Substitutions in a nanobody against a Micrarchaeota DUF357 protein

The target was a DUF357 domain-containing protein from unclassified Candidatus Micrarchaeota.

Target sequence, possibly one domain of the protein: MADKVAETRIKKDIVEFDLKYPKIVKRAGKRYGEILDLALRYRKDTEFFLEKKDYITAFGAINYGFGLMDAVEKIVEIEKR

Starting nanobody, numbered sequentially along the chain: QVKLEESGGGLVQAGGSLRLSCAASERLSSNRNVAWFRQAPGAEREFVAVIILKYDIAYYADSVKGRFTISRDNAKVTVYLQMNNLKREDTAVYFCAVSNSSLADLEEDSFDYWGQGTQVTVSS

Here is the predicted structure of the unmutated complex.
Amino acid sequence: MADKVAETRIKKDIVEFDLKYPKIVKRAGKRYGEILDLALRYRKDTEFFLEKKDYITAFGAINYGFGLMDAVEKIVEIEKR
Amino acid sequence: QVKLEESGGGLVQAGGSLRLSCAASERLSSNRNVAWFRQAPGAEREFVAVIILKYDIAYYADSVKGRFTISRDNAKVTVYLQMNNLKREDTAVYFCAVSNSSLADLEEDSFDYWGQGTQVTVSS
Repeated sequence: MADKVAETRIKKDIVEFDLKYPKIVKRAGKRYGEILDLALRYRKDTEFFLEKKDYITAFGAINYGFGLMDAVEKIVEIEKR
Repeated sequence: QVKLEESGGGLVQAGGSLRLSCAASERLSSNRNVAWFRQAPGAEREFVAVIILKYDIAYYADSVKGRFTISRDNAKVTVYLQMNNLKREDTAVYFCAVSNSSLADLEEDSFDYWGQGTQVTVSS
């Protein structure tokens, strides 16, 4: 039960990351490509740890990936003011 | 090379239902996403729904959420779009598309394989 809940949550987070990521890349252009590439690497790491049933590490990885992506989104938003 | 064939389109009264089918020429690997797009006359093609095969998760455009359901047959190469409570603004040619990537990218250019489309017309 608890493992299935964690697995389901992490899968949903991966998909939500994937839906958001290309929109952020389009908005940010190439200026922040290095950071966005790093965010994508953490998203891929999430899959690796999810497959090994290491849910704590997987959850940490996807949250870090979101953190990097969301920071770029916010920076771009501020720069357009 | 994947070939896609849509079926199930037609004329339906507002409030009615249709079920579209997308038959693939071969079994789709779990590393692909299958989406429905639609194009009304004079408009650009727009995203409707996607199923992420790897995780069996679906996402929908806001305009169809709660009314449309995307699904697949586990033993077959068919993806379905169940369209309920149809409205006049749902009138369009509906296209099935298959991605070339496991990432859940909804942009048109992330989809390499497209069907010919099936017309859905919603009358008042």

All structures and outcomes here were computed, and none was tested at the bench.

The first round put arginine in place of Tyr55, in the nanobody's CDR2, and came out behind the parent in the prediction. An aromatic ring had become a flexible, positively charged chain. Neither design could be placed on the target with confidence, so no contact could be blamed.

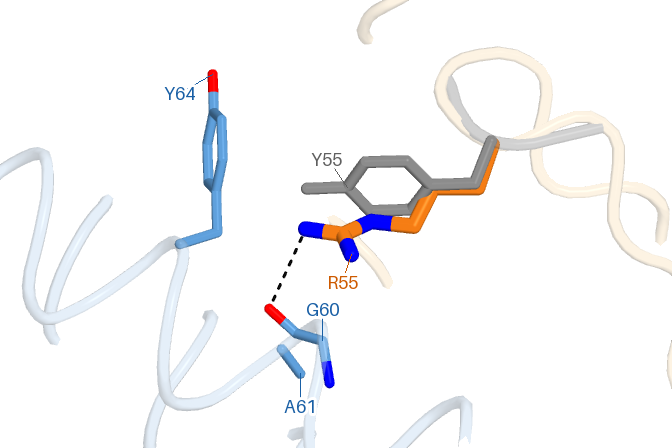
Arginine (orange) in place of Tyr55 (gray), with the parent overlaid on the variant's pose and target Gly60, Ala61 and Tyr64 in blue. Dashes in these pictures mark polar contacts in a single prediction; the text follows the consensus of the predictions, so the two can differ.

Lysine in place of Ser102, in CDR3, came out about level with the parent. The added length and charge left the pose uncertain, and the starting sequence was kept.

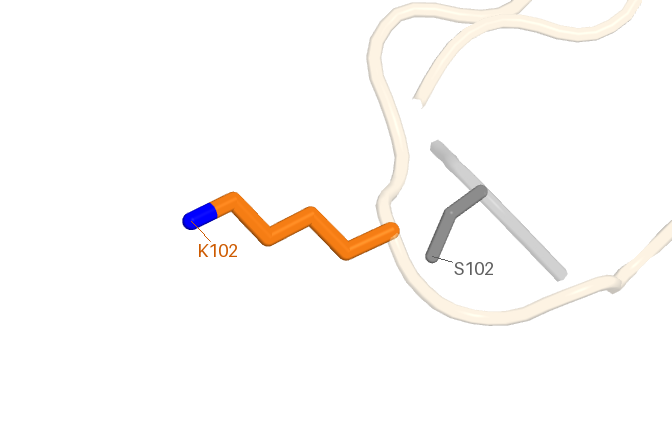
Lysine in place of Ser102, with no target residue near enough to draw.

With glycine in place of Tyr59 in CDR2, the design fell behind. Glycine removes the side chain and loosens the backbone, and either could have mattered, but there was no reliable pose to examine.

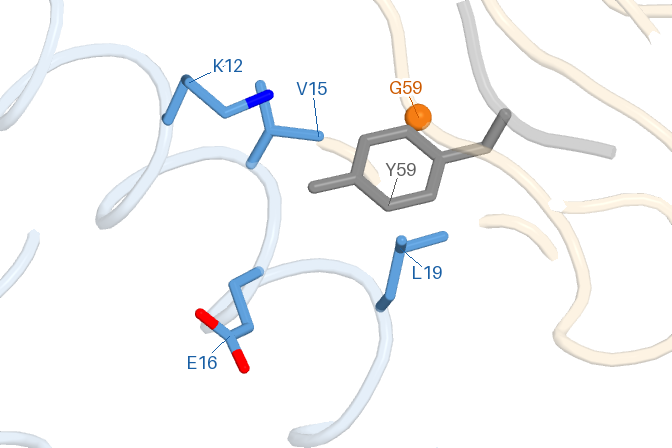
Glycine in place of Tyr59, with target Lys12, Val15, Glu16 and Leu19.

Leucine in place of the same Tyr59 finished roughly even with the parent and was not adopted. The pose remained unsettled, though the contrast with glycine suggested that hydrophobic bulk was useful here.

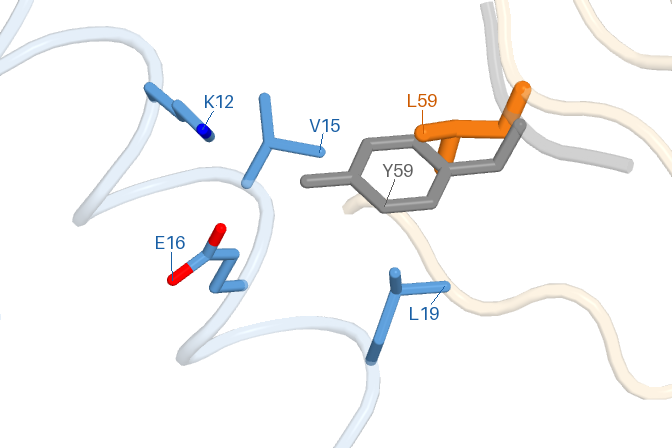
Leucine in place of Tyr59, with target Lys12, Val15, Glu16 and Leu19.

The next round tried tryptophan in place of Ile57, also in CDR2, and came out behind. The large indole may have been harder to accommodate than a compact aliphatic group, although neither model was firm enough to show this.

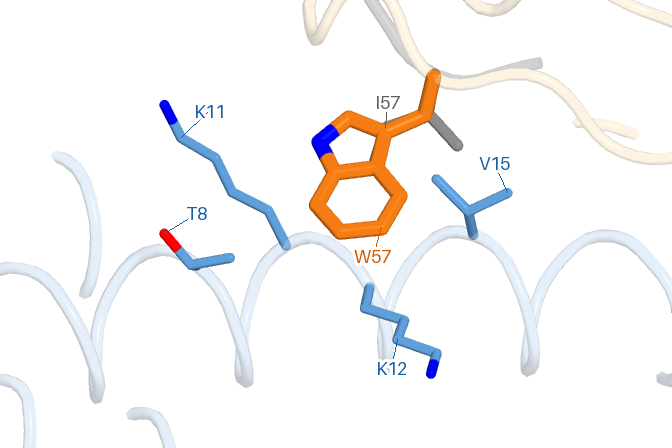
Tryptophan in place of Ile57, with target Thr8, Lys11, Lys12 and Val15.

Histidine in place of Tyr55 trailed the parent in the prediction. A smaller, more polar ring apparently did not stand in for tyrosine, and the placement on the target stayed in doubt.

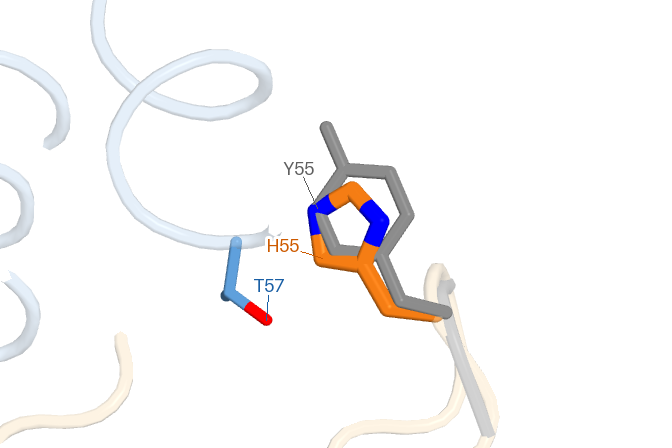
Histidine in place of Tyr55, with the parent overlaid on the variant's pose and target Thr57 shown.

Serine in place of Tyr55 came out behind as well, again without a dependable pose. It kept a hydroxyl but lost the ring. Taken with arginine and histidine, this hinted that tyrosine's combination of aromatic surface and reach mattered.

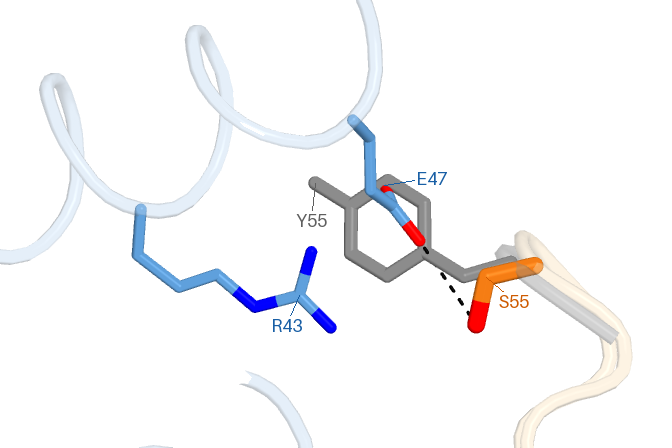
Serine in place of Tyr55, with the parent overlaid on the variant's pose and target Arg43 and Glu47 shown.

Threonine in place of Ser102 put the design behind. The substitution added only a branching methyl group, and the uncertain poses did not explain why this cost more than lysine had.

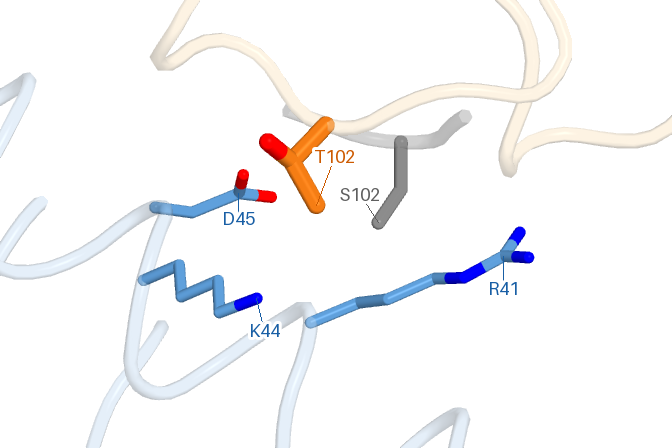
Threonine in place of Ser102, with the parent overlaid on the variant's pose and target Arg41, Lys44 and Asp45 shown.

Glycine in place of Leu103, in CDR3, also came out behind. Lost hydrophobic surface or a floppier loop could have been responsible, but neither design offered trustworthy contacts.

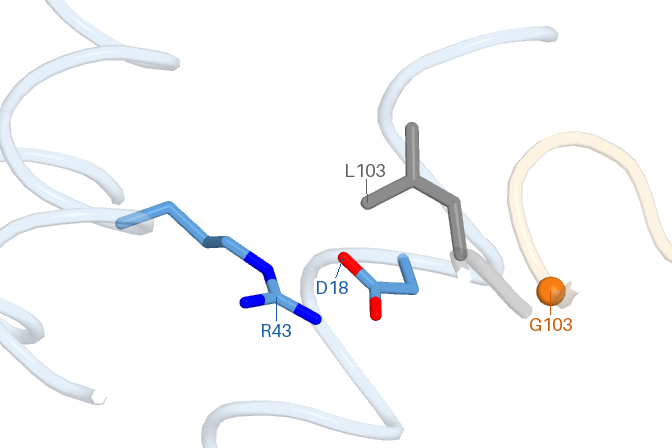
Glycine in place of Leu103, with target Asp18 and Arg43.

One position further along CDR3, tyrosine in place of Ala104 left the design behind the parent. A methyl group had become a bulky ring, and the nanobody still had no settled position.

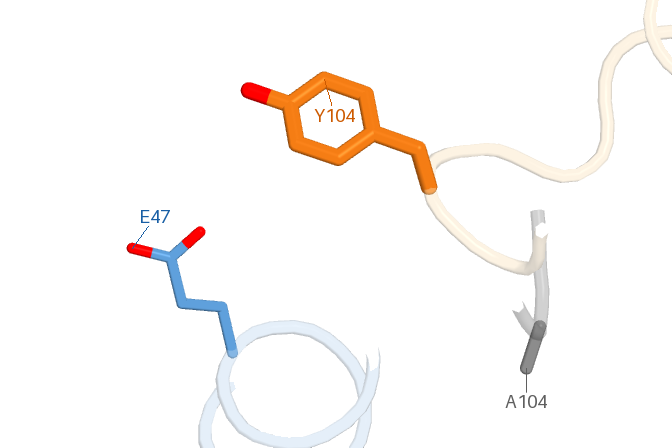
Tyrosine in place of Ala104, with the parent overlaid on the variant's pose and target Glu47 shown.

Glutamate in place of Ala104 likewise fell behind, with the pose unresolved. Since an aromatic and an acidic replacement had both lost ground, the position may simply have suited a small side chain.

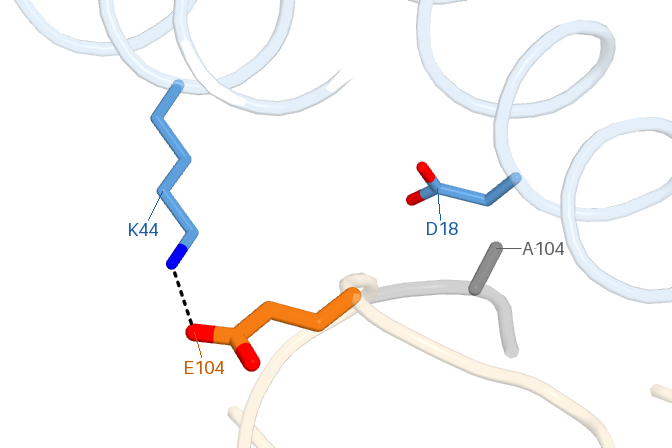
Glutamate in place of Ala104, with the parent overlaid on the variant's pose and target Asp18 and Lys44 shown.

Alanine in place of Asn33, in CDR1, came out ahead in the prediction and became the parent. The nanobody now had an interpretable pose, although Ala33 itself made no persistent contact with the target. The benefit was presumably indirect, perhaps because removing the polar amide let the neighboring loops settle.

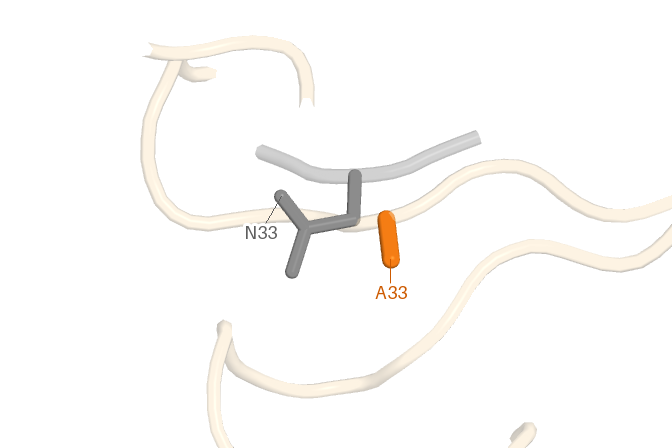
Alanine in place of Asn33, with no target residue near enough to draw.

On this new parent, alanine in place of Tyr59 came out far behind. The tyrosine had rested against the target's Val15 and Leu19, hydrophobic neighbors one helical turn apart, and with alanine the pose became uncertain again. A methyl group was probably too small to cover them, a reading consistent with glycine falling behind and leucine holding level earlier.

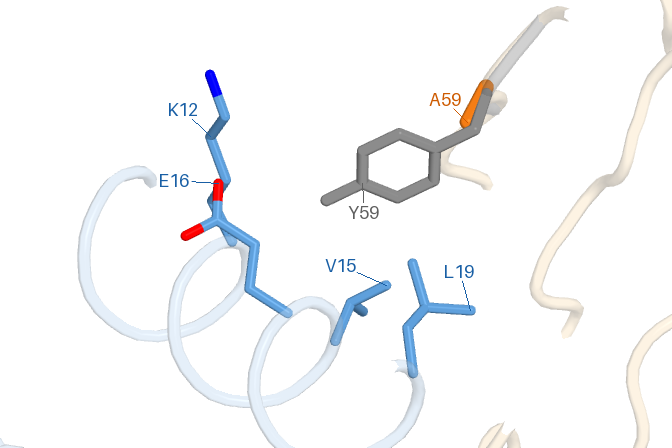
Alanine in place of Tyr59, with the variant overlaid on the parent's pose and target Lys12, Val15, Glu16 and Leu19 shown.

Histidine in place of Ile52, in CDR2, came out far ahead and was carried forward alongside Ala33. Both isoleucine and histidine packed against the target's Val15, so a change of partner did not account for the gain. The flat, partly polar ring may have fitted that spot better or supported the loop's shape.

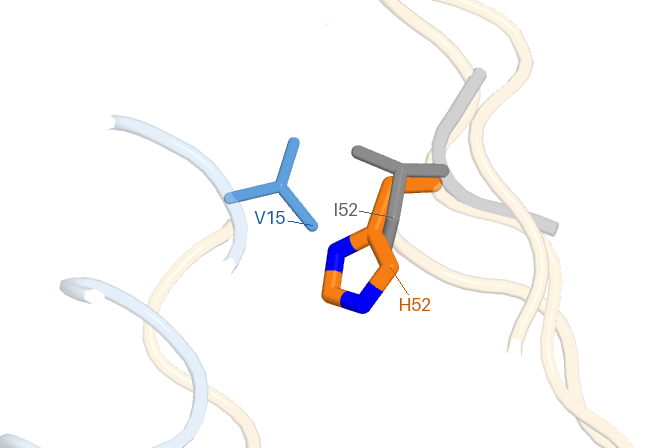
Histidine in place of Ile52, with target Val15.

Arginine in place of Asn31, in CDR1, finished behind the parent. Neither side chain held a contact with the target. Elsewhere, the nanobody's Tyr59 gained a hydrogen bond to the target's Glu16, so the contacts did not explain the setback, and an extra hydrogen bond was evidently no guarantee of progress.

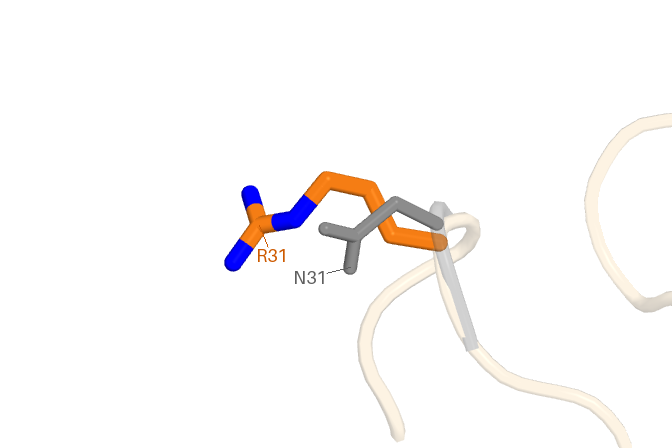
Arginine in place of Asn31, with no target residue near enough to draw.

Glutamate in place of Asp56, in CDR2, made no appreciable difference, and the parent was retained. The substitution kept the negative charge while adding a methylene, and neither residue engaged the target consistently.

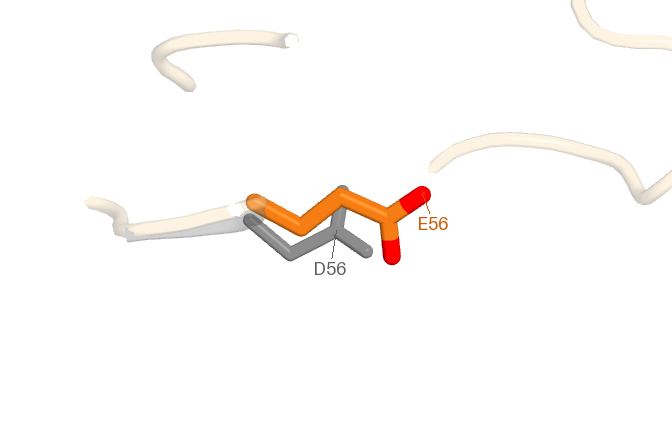
Glutamate in place of Asp56, with no target residue near enough to draw.

With glutamine in place of Asp109 in CDR3, the design came out behind. The aspartate had formed a salt bridge with the target's Lys26, whereas neutral glutamine found no lasting partner. CDR2 contacts changed too: Ile57 lost its packing against the target's Lys11, while Tyr59 packed against and hydrogen-bonded to the target's Glu16. The missing charge pair was the likeliest cause, possibly by letting the whole nanobody shift.

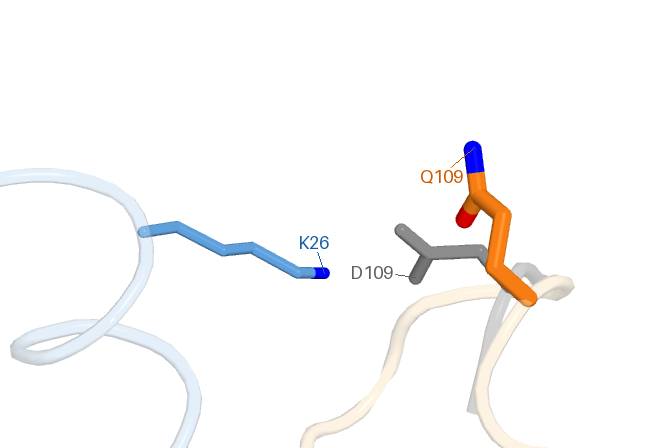
Glutamine in place of Asp109, with target Lys26.

Glutamate in place of Asn100, in CDR3, came out ahead in the prediction and joined Ala33 and His52 in the parent. No stable target contact appeared before or after. The acid might have influenced the loop's conformation or complemented the lysines on this face of the target from a distance, but the contacts established neither.

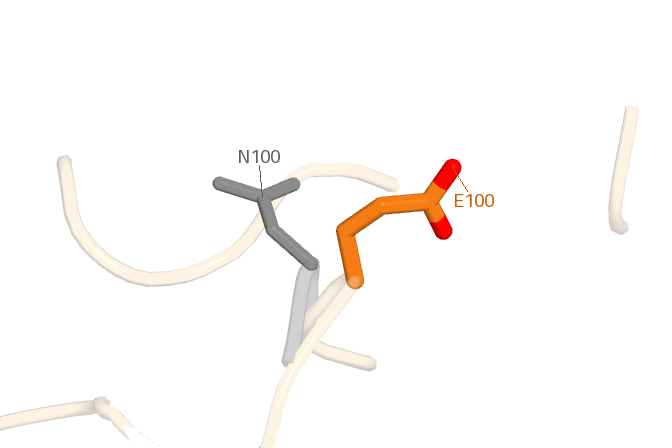
Glutamate in place of Asn100, with no target residue near enough to draw.

Alanine in place of Tyr55 left the design far behind. In the parent, the tyrosine packed against the target's Lys11 and Ile14 and hydrogen-bonded to its Glu47. Alanine could supply neither the broad surface nor the hydroxyl, and the pose was no longer reliable. This dual role might also explain why arginine, histidine and serine had fallen behind, since none places a hydroxyl at the tip of an aromatic ring.

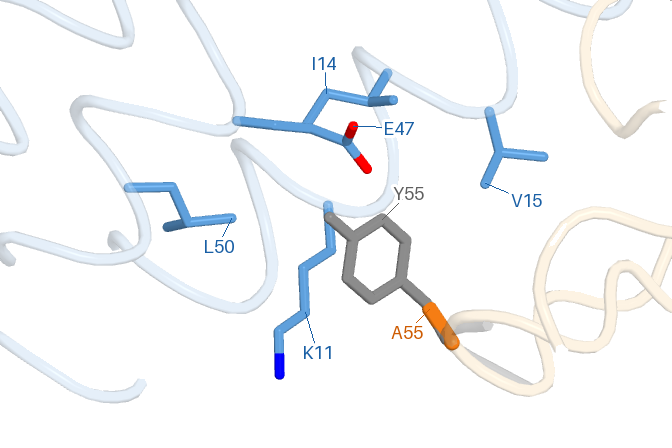
Alanine in place of Tyr55, with the variant overlaid on the parent's pose and target Lys11, Ile14, Val15, Glu47 and Leu50 shown.

The best design overall carried alanine in place of Asn33, histidine in place of Ile52 and glutamate in place of Asn100. It came out far ahead of the start in the prediction, with a confidently modelled interface.

Final sequence: QVKLEESGGGLVQAGGSLRLSCAASERLSSNRAVAWFRQAPGAEREFVAVIHLKYDIAYYADSVKGRFTISRDNAKVTVYLQMNNLKREDTAVYFCAVSESSLADLEEDSFDYWGQGTQVTVSS

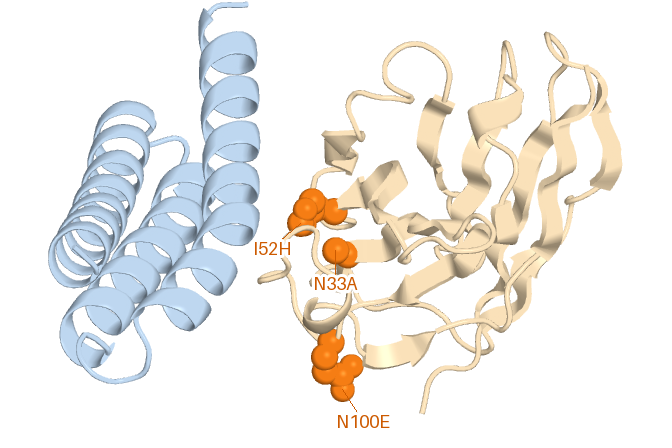
The final complex, with the target in pale blue, the nanobody in pale orange and the side chains that differ from the start as orange spheres.

On this target, the predictions favored covering the helical surface around Val15 and Leu19 and pairing with the charged residues beside it. In the nanobody's CDR2, His52, Ile57 and Tyr59 converged on the target's Val15, with Ile57 also reaching Lys11 and Lys12, and Tyr59 reaching Leu19. Position 52 did best with histidine, 57 preferred isoleucine to tryptophan, and 59 appeared to need hydrophobic bulk. Position 55 favored tyrosine, which combined packing with a hydrogen bond to the target's Glu47. The nanobody's Lys54, never varied, formed a salt bridge with the same glutamate.

In CDR3, Ser102 hydrogen-bonded to the target's Asp18 and Arg43, though lysine had been tolerated there before the pose settled. The nanobody's Leu103 packed against the target's Asp18, Tyr21 and Leu40, and its Leu106 against Leu19. Small Ala104 made a backbone-to-backbone hydrogen bond with the target's Asp18. The nanobody's Asp105 lay against the target's Pro22 and Lys23 and, like Asp109, paired with Lys26, pointing to acidic side chains at that edge. Away from direct contact, alanine at 33 and glutamate at 100 were preferred.

The predictions argued against shrinking the nanobody's Tyr59 or Leu103 to a minimal residue, replacing Tyr55, enlarging Ile57 or Ala104, neutralizing Asp109, and introducing threonine at 102 or arginine at 31. The evidence at positions 57, 102, 103 and 104 was the least secure, because those rounds lacked a dependable pose.